Scientist: This site on a CUB domain-containing protein poses a mixed chemical problem: a greasy helix, and loops where tyrosines sit among acidic side chains. How does a helical minibinder satisfy both?

The target sequence is NRLFVVVAALLQVAYSVQLTGMYGDFTSPGFPNSYPINTKVVWNITVPDGYMIKIYFTHFNLEPSYLCEYDYVKIISEEQEQATFCGETSTDTEETPGEKAIHSNSNAMSVVFNSDYSNEKRFTGFRAFYTAE

The starting binder is QSLFERLRAEMFVLKRQYARTLKRIVALVAAGDEDNEDEIRFLVAIAMDLLQRMKALKIRIKQARPELRAQQQQQQQ

Backbone model:
């Protein structure tokens, strides 16, 4: 039914991914093509007790917005936000990860990707790598 | 209250109306009653109008960010 196809297209797709390896990588949906609108993905990284997590980005290209309020990548450890990123380059209201590493406070880290209801142009998203340390 | 702040307040109102409309649509679809098809079509039309208004307002909000625009045109003394 075409009506129900239209209804589905208006809704957000949301899911989570569990990562338990000592190292790994992941990308935004559709990478290296543009990421979809209305999408939320959470990567939950857990490494063995006694280790912490280092994450870094080799590609990062998200729609910029004031304080990253529309599209974003958030890094969370121990229920505390460690970083929020968006945009193509850093500005006074948007920060990209650049080449820097982000470190967890424990053996667990959540990475949250969110896209809102529209993109003005195509944005390719991100690729991230993590390792236990 | 600046234009930027007024536009973001308008966006908050639109997003709330949109979310409420989508919630009603989902409830009617989940009920599975084919007699609701005309109501669902009506609500979808409202949701699509709200979405178009939200898309247009997003552009206006981005253009109204005065600190970034002013700083980009600032010249070295």

Colleague: Its hydrophobic residues meet the target helix, while lysines and arginines pair with the loop acids. Every structure here, and every gain, loss or tie, is a computational estimate rather than a measurement.

Scientist: Is L to F at position 22, in the binder's first helix, worth synthesizing for tighter binding?

Colleague: No, it is predicted to bind worse. Leucine rests against target L10. Phenylalanine also reaches target L11, but binder V26 loses its contact there, so the ring may be displacing a neighbour.

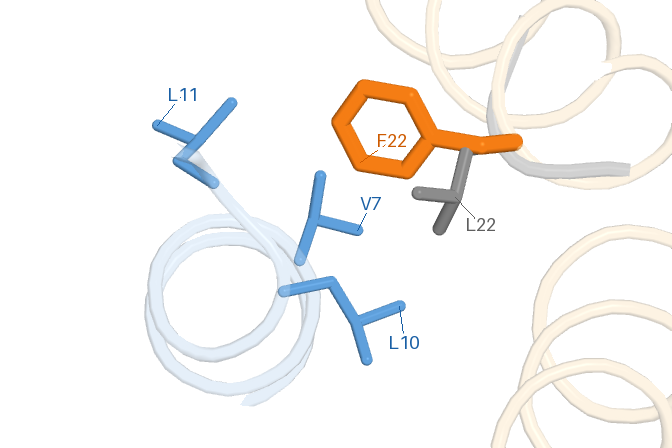
The L to F edit at position 22 beside target V7, L10 and L11, with the old side chain gray, the new one orange and target residues blue. In every panel, a dashed line is a polar contact in that particular model; some don't hold up in repeat predictions, and the text doesn't count them.

Scientist: Are M to I at position 11 and L to T at position 22 favourable together?

Colleague: Unfavourable, by prediction. Isoleucine, like methionine, only grazes target Y70 and Y117, while the smaller, polar threonine nearly lets go of target L10. Binder K15 gains contact with Y70, and binder K62 loses its salt bridge to target E63. Poorer hydrophobic cover is plausible, but neither edit is isolated.

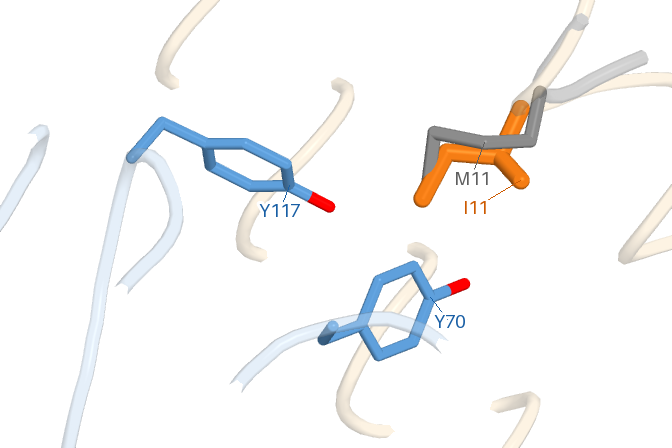
The M to I edit at position 11, with target Y70 and Y117.

Scientist: With I to P at position 59 and P to K at position 66, does binding drop?

Colleague: No, predicted binding climbs, making this the best design so far. Position 59, in the second helix, only brushes target E120 either way, and 66 has no steady contact. Binder K62 gains a hydrogen bond to the backbone of target P64, while binder R65 loses its bridge to target E94. Relocating a proline may reshape this stretch.

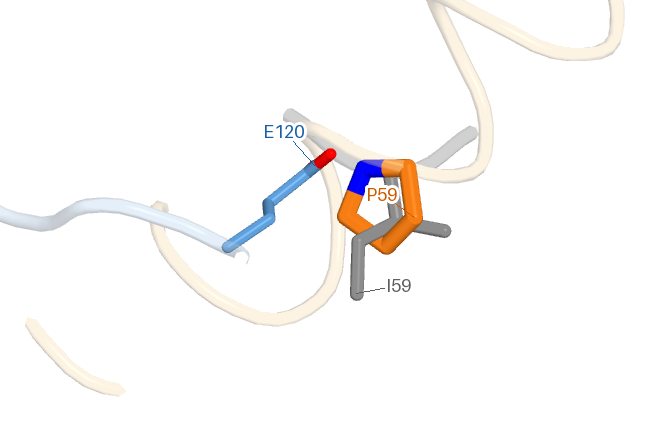
The I to P edit at position 59, near target E120.

Scientist: Do I to F at position 25 and V to T at position 29 make that binder less effective?

Colleague: Yes, less effective in the model. Phenylalanine keeps isoleucine's contact with target V7, but threonine gives up valine's hold on target F4, and binder V26 loses target L11. Extra bulk or a hydroxyl could each disturb this greasy surface.

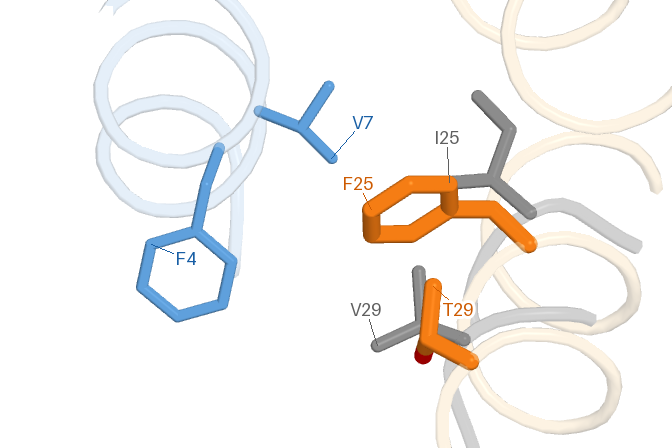
The edits I to F at position 25 and V to T at position 29, with target F4 and V7.

Scientist: Tighter or looser after D to E at position 35 and K to R at position 62?

Colleague: Tighter, as computed, so both carry forward. Neither acid at 35 has a steady target contact. Arginine keeps lysine's salt bridge to target E120 but drops its contacts with target E63, P64 and Y70. The contacts don't explain this gain.

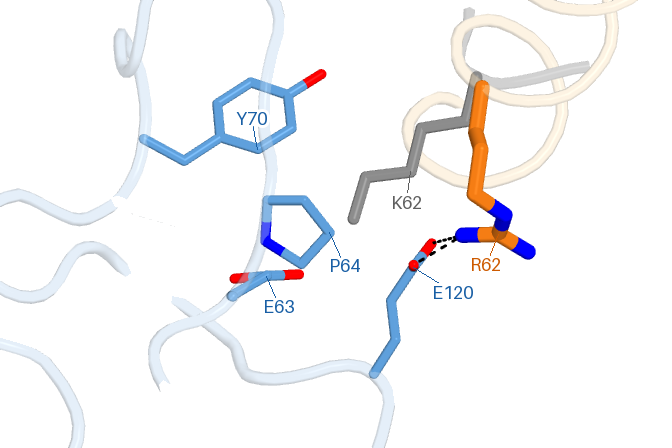
The K to R edit at position 62, with target E63, P64, Y70 and E120.

Scientist: Is M to H at position 11 worth making?

Colleague: Yes, the predictions suggest so, and it becomes the best design so far. Methionine only skims target Y70 and Y117; histidine settles against both and hydrogen-bonds to Y117. A compact ring with polar nitrogens seems suited to tyrosines, which offer both a flat face and a hydroxyl.

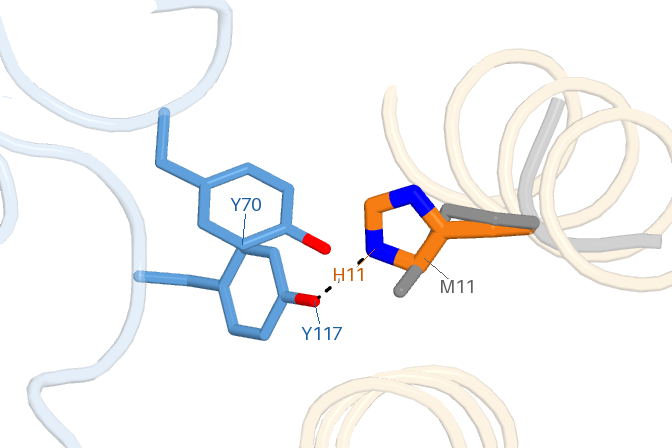
The M to H edit at position 11, with target Y70 and Y117.

Scientist: How would you rate H to Y at position 11 with R to K at position 41?

Colleague: Strongly unfavourable in the predictions. Tyrosine keeps histidine's contacts, including the hydrogen bond, and lysine lies against target L3 as arginine does. Binder F12 gains target E69, but binder V26 loses target L11 and binder K55 loses target S118. The longer ring may shift the binder, though the paired edits leave that uncertain.

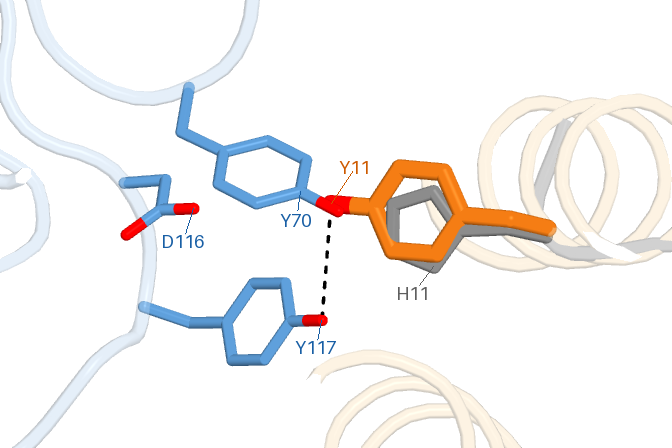
The H to Y edit at position 11, with target Y70, D116 and Y117.

Scientist: Does binding fall with L to I at position 51 and K to R at position 58?

Colleague: Yes, it is expected to fall. Isoleucine retains little of leucine's contact with target Y117. Arginine preserves the bridges to target E63 and D116, but trades lysine's side-chain hydrogen bond with S118 for one with Y117 and loses E120. Binder V26 and R65 also lose target L11 and D92, respectively. Conserving charge and greasiness apparently doesn't conserve fit.

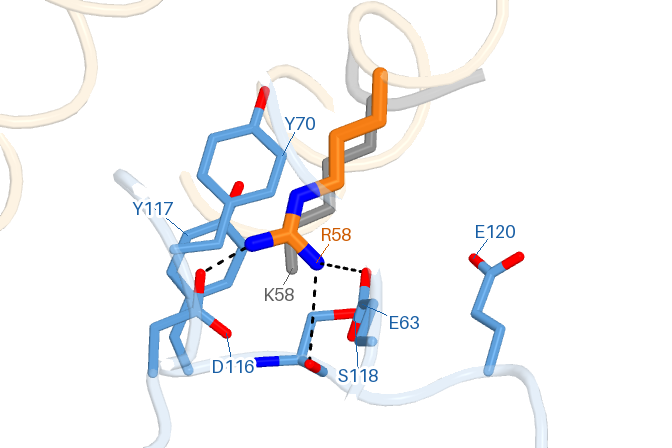
The K to R edit at position 58, with target E63, Y70, D116, Y117, S118 and E120.

Scientist: Is the binder less effective with F to I at position 4 and R to T at position 41?

Colleague: No, it is modelled as about equally effective, and the edits aren't kept. Isoleucine loses the ring's contact with target Y66, threonine hardly reaches target L3, and binder R65 loses its bridge to target D92. These contacts may contribute little.

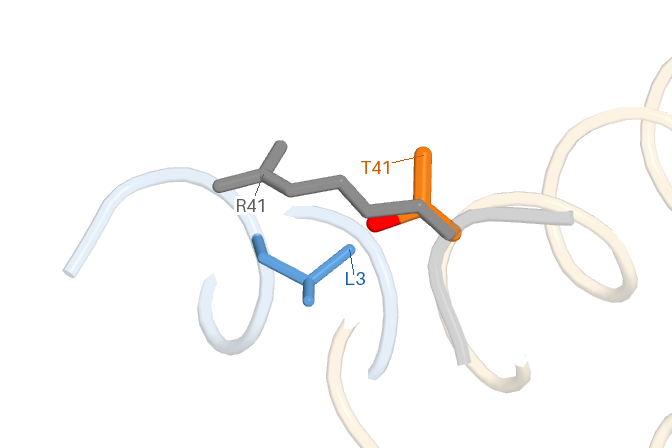
The R to T edit at position 41, with target L3.

Scientist: Tighter or looser after P to Q at position 59?

Colleague: Neither, really, in the model, so proline stays. Both residues just brush target E120. This suggests that the earlier gain doesn't require proline here.

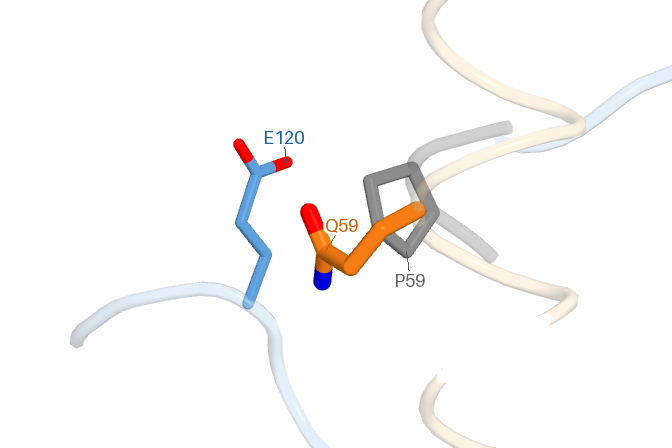
The P to Q edit at position 59, with target E120.

Scientist: Would L to F at position 51 be worth synthesizing?

Colleague: No, its predicted binding is worse. Phenylalanine contacts target Y117 as leucine does, but binder K55, a helical turn away, loses that tyrosine. The ring may crowd a space already shared.

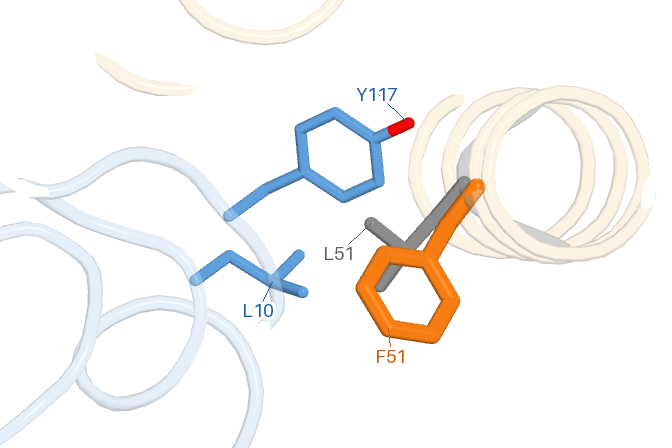
The L to F edit at position 51, with target L10 and Y117.

Scientist: Is E to I at position 37 favourable or unfavourable?

Colleague: Neither; it computes as neutral and isn't adopted. Glutamate and isoleucine both sit at the fringe of target L3, probably too distant for added greasiness to help.

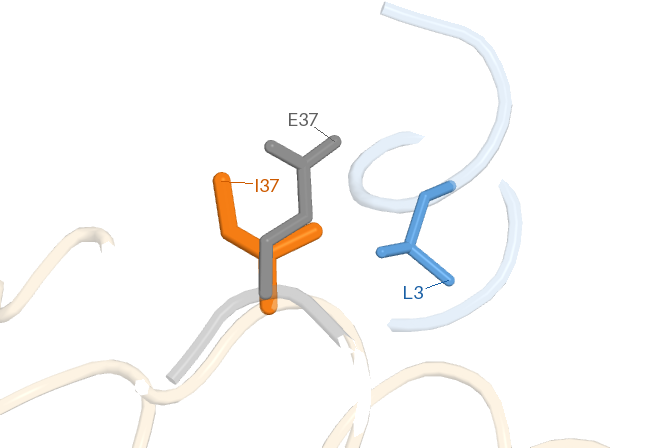
The E to I edit at position 37, with target L3.

Scientist: Does binding drop after F to W at position 4?

Colleague: No, predicted binding holds steady, and phenylalanine stays. Either ring leans on target Y66, and the larger one finds no new partner. With the isoleucine variant, this suggests a tolerant position.

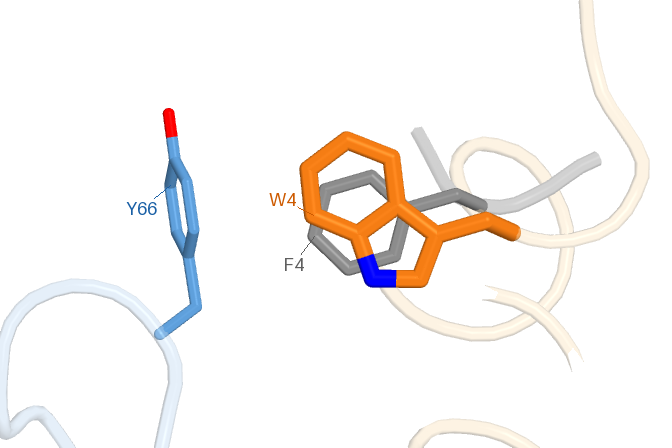
The F to W edit at position 4, with target Y66.

Scientist: Do M to W at position 54 and R to T at position 69 reduce the binder's effectiveness?

Colleague: Yes, the predicted loss is large. Tryptophan still touches target Y117 but lacks the backbone hydrogen bond that methionine makes to it, and threonine gives up arginine's bridge to target D92. Binder H11 loses Y117 altogether, and binder V26 loses target L11. Crowding around the tyrosine is plausible, but the lost charge could matter too.

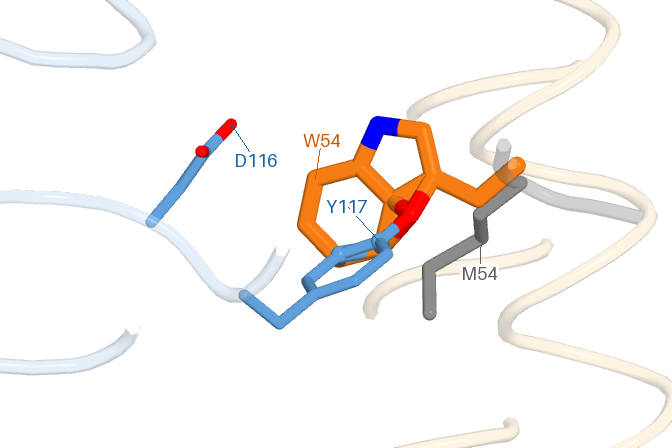
The M to W edit at position 54, with target D116 and Y117.

Scientist: Tighter or looser with E to D at position 35 and N to D at position 36?

Colleague: Neither, by prediction, so they aren't retained. Neither position steadily touches the target before or after. Since restoring aspartate at 35 shows no cost here, arginine at 62 is the likelier source of their earlier joint gain.

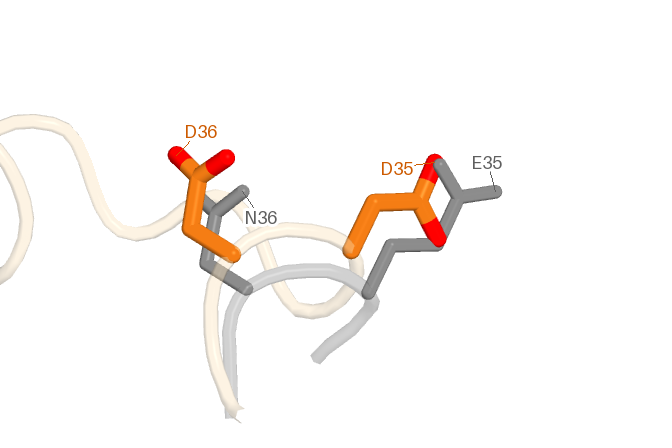
The edits E to D at position 35 and N to D at position 36, with no target residue close enough to draw.

Scientist: Is a variant with E to M at position 37 and R to M at position 41 worth making?

Colleague: Probably not; predicted binding looks unchanged. Methionine at 37 remains marginal to target L3, while at 41 it keeps arginine's contact with that leucine. The contact presumably uses arginine's hydrocarbon stem rather than its charge.

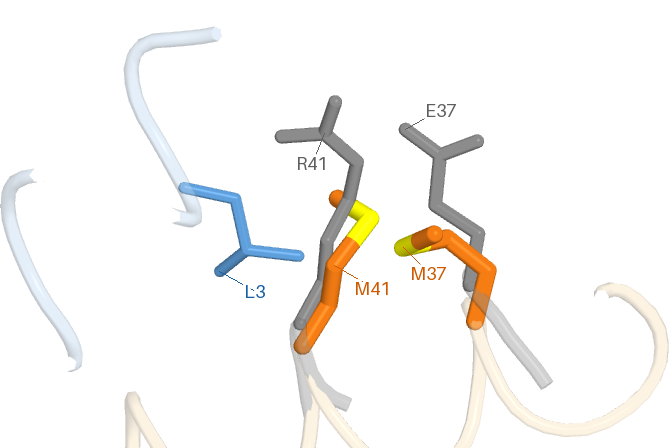
The edits E to M at position 37 and R to M at position 41, with target L3.

Scientist: Which design is best overall?

Colleague: The one carrying H11, E35, P59, R62 and K66. It is predicted to bind far better than the start, with a confidently modelled interface.

Its sequence is QSLFERLRAEHFVLKRQYARTLKRIVALVAAGDEENEDEIRFLVAIAMDLLQRMKALKPRIRQARKELRAQQQQQQQ

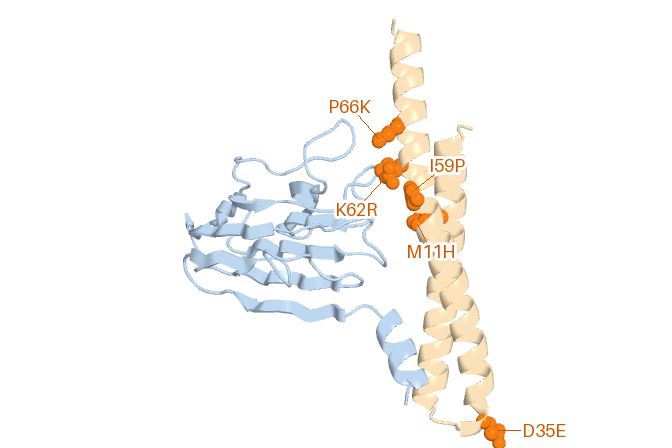
The whole final complex, with the target pale blue, the binder pale orange and side chains that differ from the start as orange spheres.

Scientist: So what does this target want from a binder?

Colleague: Along the target helix, the predictions favour aliphatic side chains: binder L22, I25, V26 and V29 cover target L10, V7, L11 and F4, respectively, with binder I40 and V44 against target L3. Around target Y117, they favour histidine at binder position 11, leucine at 51 and methionine at 54, with K55 alongside. For the loop acids, they favour positive charge: binder K58 for target E63 and D116, R62 for E120, R8 for E69, and R65 and R69 for D92.

Binder positions 4, 35, 36, 37, 41 and 59 look tolerant of the replacements tried. The predictions disfavour phenylalanine at 22 or 51 and, less certainly because those edits come in pairs, larger rings at 11, 25 or 54 and threonine at 22 or 29. Above all, avoid gaining bulk at the expense of a neighbour's contact.